# Reshaping a minibinder for a thiamine phosphate synthase/TenI protein

The target is a thiamine phosphate synthase/TenI domain-containing protein from Deferribacterales. Its binding site is mostly helical, mixing hydrophobic side chains with charged and polar ones.

Target sequence, possibly one domain of the protein: MKILFILDYTTFRENIFDVAKEASTYADAIWFRIKNIDTVDILYLSTRLRNDLPSSHLILSERPDIAQIAGFNGVHLGSNSIPTHTIKKAFPDLELGYSAHSINEIEEIEADYYTLSPIFYTKKEYEVDPLGPVNVSFVGKRIYALGGISINNVAELFNRGFYGIAGISFFKDLNVLSRKIKSC

Starting minibinder, 72 residues: SSELEDLIARLRKAIRELKRGTADKRKVQRLIVEILARLDANRDIYGDDADEEDKEFRRLIIEFAALIRAQQ

Predicted complex (target, then binder):
Amino acid sequence: MKILFILDYTTFRENIFDVAKEASTYADAIWFRIKNIDTVDILYLSTRLRNDLPSSHLILSERPDIAQIAGFNGVHLGSNSIPTHTIKKAFPDLELGYSAHSINEIEEIEADYYTLSPIFYTKKEYEVDPLGPVNVSFVGKRIYALGGISINNVAELFNRGFYGIAGISFFKDLNVLSRKIKSC
Amino acid sequence: SSELEDLIARLRKAIRELKRGTADKRKVQRLIVEILARLDANRDIYGDDADEEDKEFRRLIIEFAALIRAQQ
């Protein structure tokens, strides 16, 4: 399985560049997740991340215009975003991810990859029933399991058709996780 | 609007100057940031319903990104 590390600006703040550098050693892709920040700041932060990580696969939240300018590989979208087919027409070179909360959304919405959340319980999603370690092999899509994933539960996702795992909070365990899931 | 039209025209000119070597990429970046700051966060400048100015801005972003990549 692959690792999509979520570089969440709200979680990491001023540490995002150090966190990104360390995460780039173990993660197959890095999703720079940033919201409610001025466009100027998103552009400068994204440009620096690209310069610091010239060979990393970088994905930006929401902003295909900034992703294109900064030289990111893709954008990650959700239900409140501009539709994926619209972005694909305007920016055909960008890889498109989508935040799905059900298999039905994955089947209905065209994207290059998906996150499926929440898989396990999390503090942020305590009010939402988790999907559990569902089998997604029949879907035939690139799906990252997201939500409450740790060293202690990642083995429950083995042989279920997931392309990989995604998360923020397992940053300290990235080395161990990368070894544990590499052949699964 | 006429203000956005003027900014996009200035951006087009700045990109031509960059190609000719008579301007640097920072001039182009400042114009892009100024245009982006004027766009509503929910404005669908990327959709089929986008007006001709929004479509021109998208083309200019893609062109600029290609020029920067070619300089590396």
């Amino acid at each position: 399985m692959k690792i999509l590390f979520i570089l969440d600006y709200t979680t990491f703040r001023e540490n995002i560049f150090d966190v990104a550098k360390e995460a780039s050693t173990y993660a197959d892709a890095i999703w720079f997740r940033i919201k409610n920040i001025d466009t100027v700041d998103i552009l400068y932060l994204s440009t620096r991340l690209r310069n610091d990580l010239p060979s990393s696969h970088l994905i930006l939240s929401e902003r295909p215009d900034i992703a294109q300018i900064a030289g990111f590989n893709g954008v990650h979208l959700g239900s409140n975003s501009i539709p994926t087919h619209t972005i694909k027409k305007a920016f055909p070179d960008l890889e498109l991810g989508y935040s799905a909360h059900s298999i039905n959304e994955i089947e209905e919405i065209e994207a290059d990859y998906y996150t499926l959340s929440p898989i396990f319980y999390t503090k942020k999603e305590y009010e939402v029933d988790p999907l559990g370690p569902v089998n997604v092999s029949f879907v035939g899509k690139r799906i990252y399991a997201l939500g409450g994933i740790s060293i202690n539960n990642v083995a429950e996702l083995f042989n279920r058709g997931f392309y990989g795992i995604a998360g923020i909070s397992f940053f300290k365990d990235l080395n161990v996780l990368s070894r544990k899931i590499k052949s699964c | 609007s006429s203000e956005l039209e003027d900014l996009i025209a200035r951006l087009r000119k700045a990109i031509r100057e960059l190609k000719r070597g008579t301007a640097d990429k920072r001039k182009v970046q400042r114009l892009i940031v100024e245009i982006l700051a004027r766009l509503d966060a929910n404005r669908d400048i990327y959709g089929d319903d986008a007006d001709e100015e929004d479509k021109e801005f998208r083309r200019l972003i893609i062109e600029f990104a290609a020029l920067i990549r070619a300089q590396q």

The binder meets the site with its second and third helices and the loop between them. All structures and binding changes here come from computer prediction, not laboratory measurement. Each variant is made from, and compared with, the best design so far: the template.

## Phenylalanine in place of Leu36

With phenylalanine at position 36, the binder is predicted to underperform the template. The leucine, on helix 2, rests against the target's Thr39, while the variant has no reliable docked arrangement. The ring may be too bulky here.

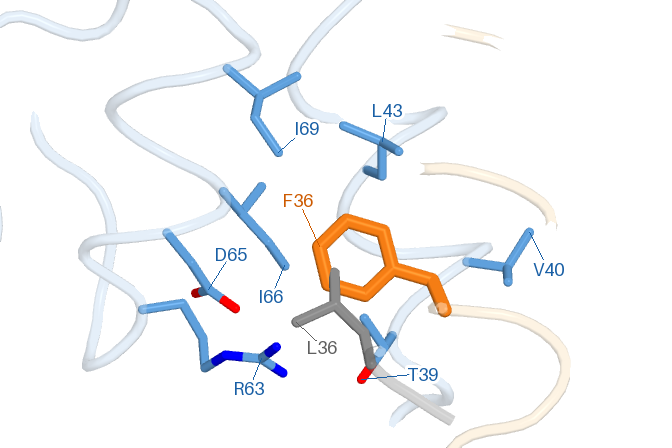
Phenylalanine (orange) in place of Leu36 (gray), with target residues in blue, including Thr39, Leu43 and Ile66. Only one of the repeated predictions is pictured each time, with dashes for its possible hydrogen bonds; a bond that most other predictions lack is treated as absent in the text.

## Phenylalanine in place of Arg69

Putting phenylalanine at position 69 yields a looser predicted binder. The arginine, on helix 3, only grazes the target's Gln68, and the variant's placement is uncertain, so the contacts leave the loss unexplained.

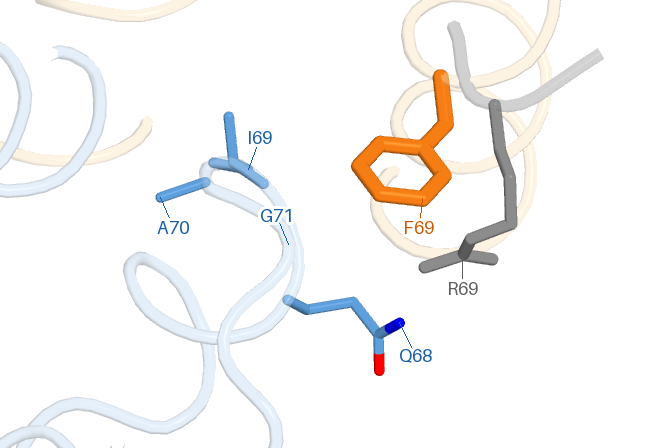
Phenylalanine in place of Arg69, overlaid on the template's pose beside target residues Gln68 and Gly71.

## Phenylalanine in place of Tyr46

The Phe46 variant's computed affinity is higher, making it the template. This loop residue loses its hydrogen bond to the target's Asp65 and its contacts with Pro64 and Ile87, but stays against Asp65, Ile82 and Phe91. Meanwhile, binder Asp40 gains a hydrogen bond to target Thr39 and a salt bridge with target Arg63. This largely hydrophobic patch seems to need the ring more than the hydroxyl.

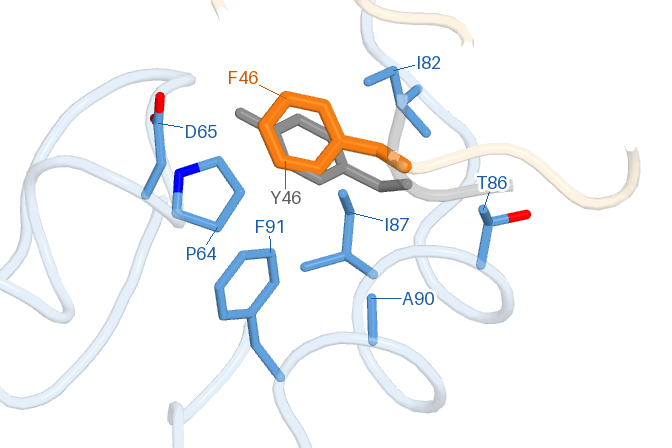
Phenylalanine in place of Tyr46, with target residues Asp65, Ile82 and Phe91.

## Isoleucine in place of Arg58, proline in place of Arg69

Ile58 and Pro69 together bring a large predicted loss. The arginines touch the target's Ala90 and Gly71, respectively, and the variant cannot be placed with confidence. Proline may disrupt helix 3, though either swap could be responsible.

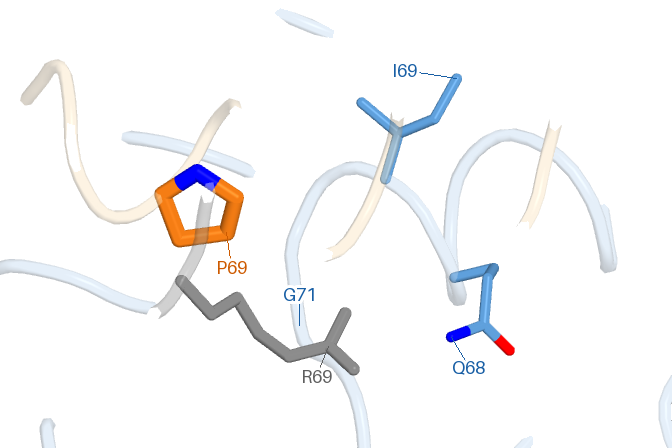
Proline in place of Arg69, with target residues Gln68, Ile69 and Gly71.

## Valine in place of Leu36, serine in place of Leu39

The modeled complex suggests that Val36 with Ser39 tightens binding greatly, and both carry forward. Valine keeps leucine's contacts with the target's Thr39, Leu43 and Ile66, gives up Asp65 and Ile69, and adds a backbone hydrogen bond to Arg63. Serine, like its predecessor, lies against target Asp65.

Binder Ile35 now reaches target Ile69, and binder Asp40 settles against target Thr39. Smaller side chains may let helix 2 seat better, but neither swap can take sole credit.

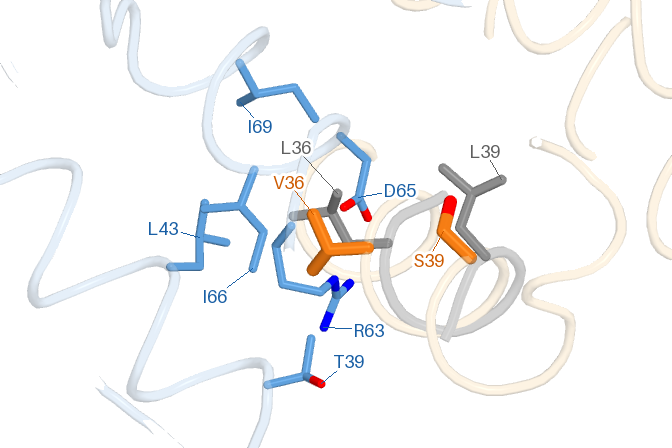
Valine and serine in place of Leu36 and Leu39, with target residues Thr39, Arg63, Asp65 and Ile66.

## Tyrosine in place of Phe46

With tyrosine restored at position 46, the binder is predicted to perform about like the template, so phenylalanine stays. The hydrogen bond to target Asp65 returns, while binder Arg43 loses touch with target Ile82. Again, the hydroxyl offers no apparent net benefit.

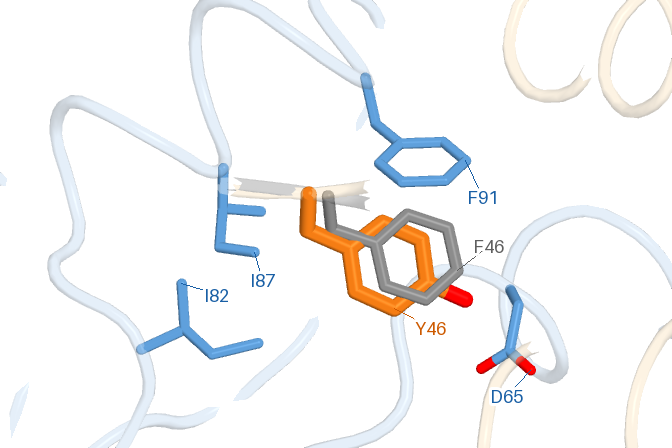
Tyrosine in place of Phe46, with target residues Asp65, Ile82 and Phe91.

## Alanine in place of Ile32

Alanine at position 32 yields a tighter predicted binder and is kept. Isoleucine presses against the target's Leu43 and Ile69, which alanine only brushes. Binder Val33 gains contact with target Val40, although binder Arg43 loses target Ile82. Trimming helix 2 plausibly helps neighboring residues fit.

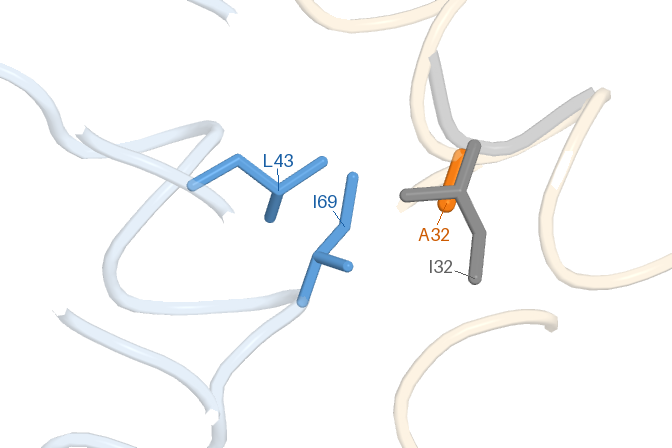
Alanine in place of Ile32, with target residues Leu43 and Ile69.

## Lysine in place of Arg10, tryptophan in place of Gln29

With Lys10 and Trp29, computed affinity rises, and both join the template. Glutamine has no lasting target contact, whereas tryptophan spreads its broad ring over the target's Leu43, Tyr44 and Thr47. Binder Ser39 also gains a hydrogen bond to target Asp65. Position 10, on helix 1, makes no steady contact either way, so tryptophan is the likelier contributor, though it is not tested alone.

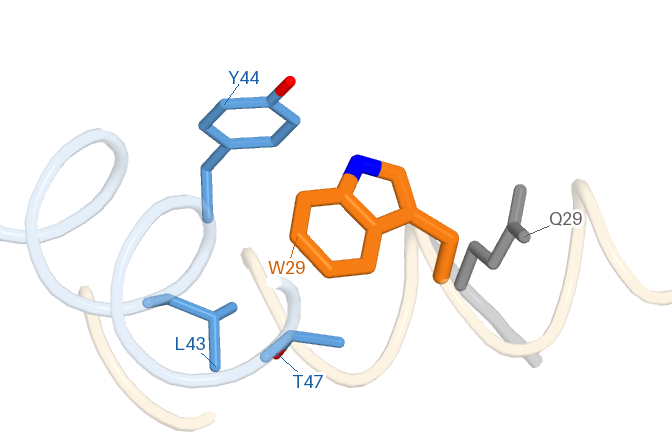
Tryptophan in place of Gln29, with target residues Leu43, Tyr44 and Thr47.

## Glutamine in place of Trp29, leucine in place of Ser39

Returning to Gln29 and Leu39 brings a predicted loss. The tryptophan's contacts vanish, and leucine touches target Asp65 without serine's hydrogen bond. Either change could matter, and neither is kept.

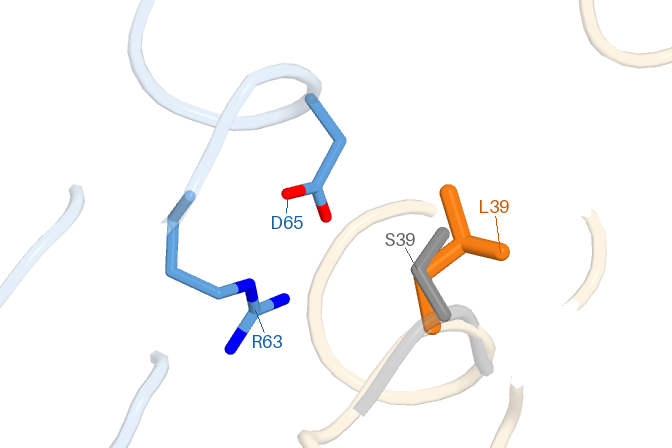
Leucine in place of Ser39, with target residues Arg63 and Asp65.

## Leucine in place of Ile62

The modeled complex suggests that Leu62 leaves binding essentially unchanged, so isoleucine stays. Both isomers reach from helix 3 to the target's Gln68 and Phe91, which seem to tolerate either branching pattern.

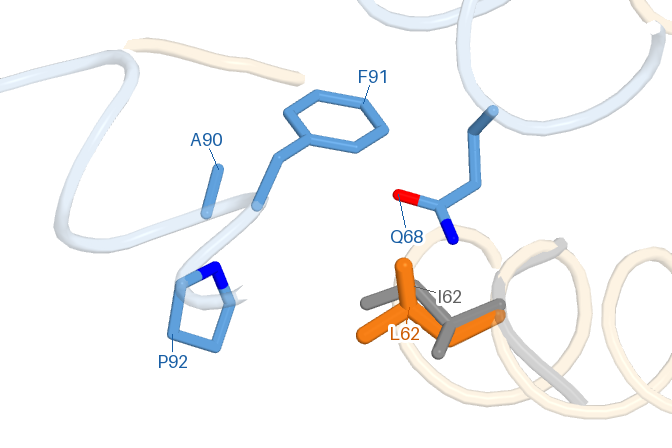
Leucine in place of Ile62, with target residues Gln68 and Phe91.

## Lysine in place of Arg43, methionine in place of Arg69

Carrying Lys43 and Met69, the binder is predicted to underperform the template. Lysine gives up arginine's contact with target Ile82, while methionine keeps target Gly71 and adds target Arg50. Binder Ser39 also loses its hydrogen bond to target Asp65. The losses may outweigh the new contact, but the swaps' effects cannot be separated.

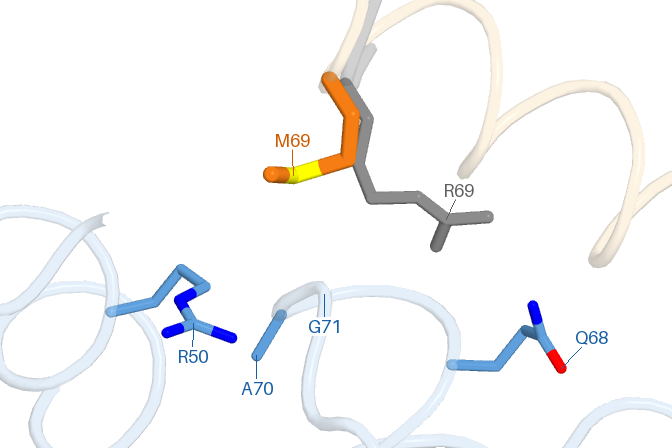
Methionine in place of Arg69, with target residues Arg50 and Gly71.

## Glutamate in place of Phe46

Glutamate at position 46 yields a far looser predicted binder. The ring's contacts with the target's Asp65, Ile82 and Phe91 disappear, and binder Ser39 and Asp40 no longer rest against target Asp65 and Thr39, respectively. A negative charge probably suits neither the hydrophobic patch nor its neighboring aspartate.

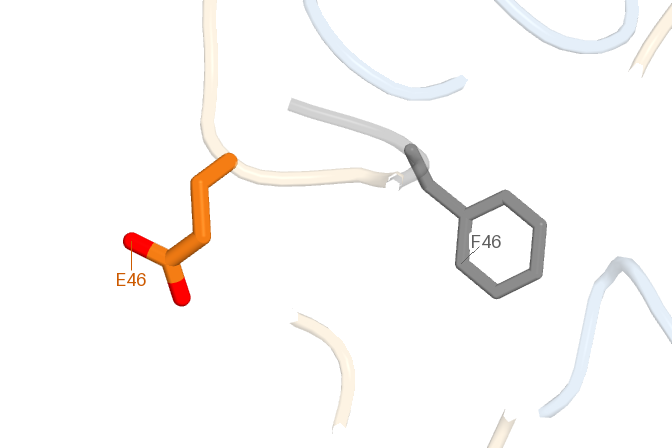
Glutamate in place of Phe46, with the template overlaid on the variant's pose and no target residues drawn.

## Methionine in place of Arg43

The Met43 variant's computed affinity is about the same as the template's, so arginine stays. Methionine preserves this loop position's contact with target Ile82, and binder Asp48 gains a hydrogen bond to target Thr86. The positive charge appears dispensable.

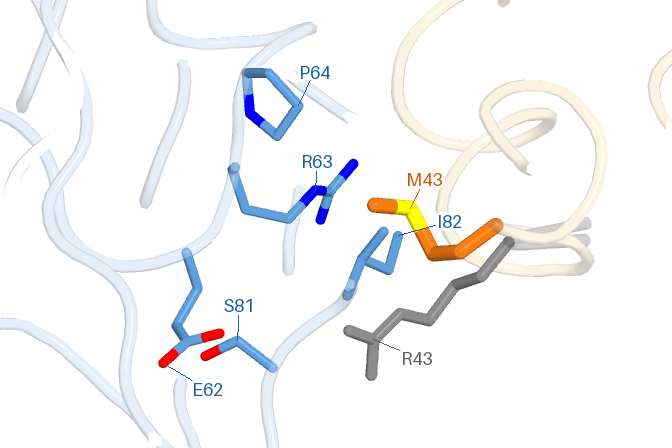
Methionine in place of Arg43, with target residues Arg63 and Ile82.

## Arginine in place of Ala32

For arginine at position 32, the predicted consequence is a loss. It leans on target Ile69, where alanine only skims that residue and Leu43. As with isoleucine, more contact fails to help, suggesting that this position favors a small side chain.

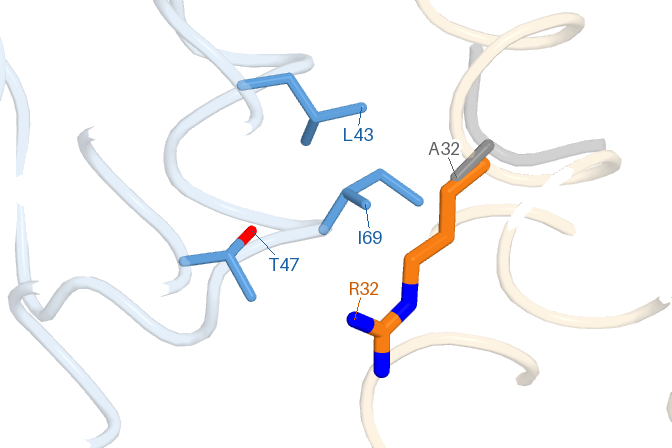
Arginine in place of Ala32, with target residues Leu43, Thr47 and Ile69.

## Leucine in place of Val36, phenylalanine in place of Ile61

Modeling suggests that Leu36 with Phe61 loosens binding greatly. In the template, valine fits against the target's Thr39, Leu43 and Ile66, and isoleucine against its Ile69. The variant finds no dependable placement. Both swaps add bulk, so crowding is plausible at either position.

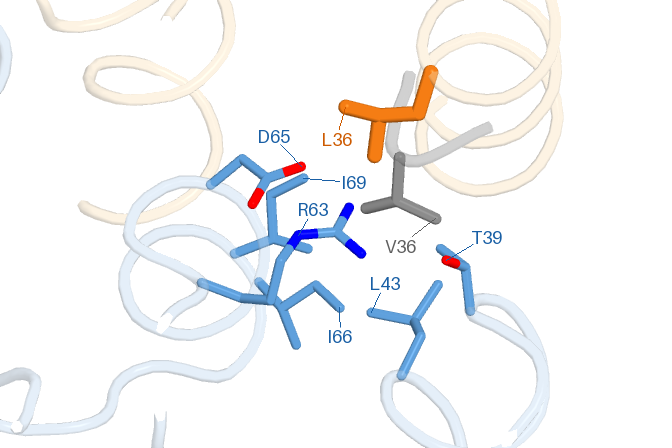
Leucine in place of Val36, overlaid on the template's pose beside target residues Thr39, Leu43 and Ile66.

## Lysine in place of Ala37

With lysine at position 37, the binder is predicted to outperform the template, and the swap is kept. Alanine scarcely reaches target Thr39, whereas lysine lies against target Val40, perhaps using the hydrocarbon part of its long side chain. Target Thr39 loses its contact with binder Val36 and its hydrogen bond with binder Asp40, so the contacts only partly explain the gain.

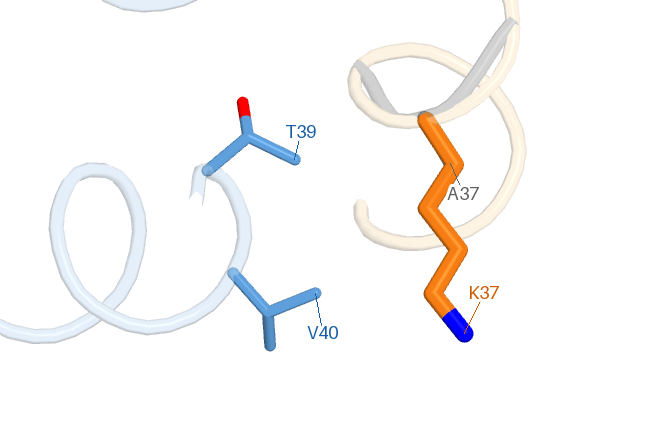
Lysine in place of Ala37, with target residues Thr39 and Val40.

## The final design

The Lys37 variant is the best overall, with a confidently modeled interface and far better predicted binding than the start. It also carries Lys10, Trp29, Ala32, Val36, Ser39 and Phe46.

Final sequence: SSELEDLIAKLRKAIRELKRGTADKRKVWRLAVEIVKRSDANRDIFGDDADEEDKEFRRLIIEFAALIRAQQ

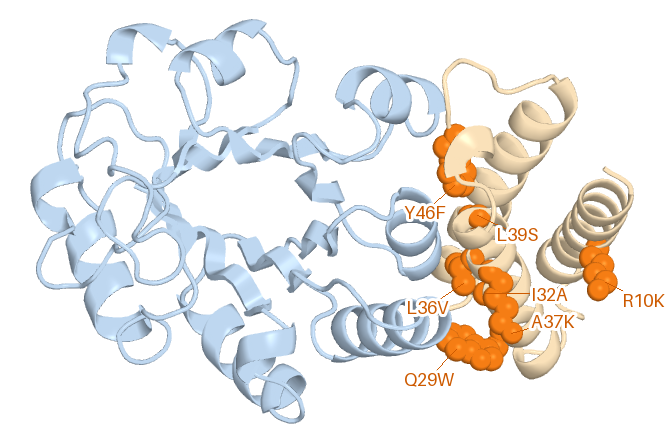
The final complex, with the target pale blue, the binder pale orange and the changed side chains as orange spheres.

## What this target wants from a binder

Along helix 2, the predictions favor compact side chains: alanine at 32 and, tested together, valine at 36 against target Leu43 and Ile66 and serine at 39 beside target Asp65. Larger residues fit where they reach more surface, as Trp29 does at target Tyr44 and Lys37 at target Val40.

In the loop, they favor an aromatic ring at 46 against target Phe91, while position 43 accepts arginine or methionine. Binder Asp40 and Asp48, never swapped, supply modeled salt bridges to target Arg63 and Lys89. On helix 3, the favored designs keep Ile61 against target Ile69, isoleucine or leucine at 62, and arginine at 58 and 69.

The predictions argue against bulk at 32 or 36, glutamate at 46 and phenylalanine at 69. Isoleucine at 58, phenylalanine at 61, lysine at 43 and proline or methionine at 69 also deserve caution, although each is tested only as part of a pair.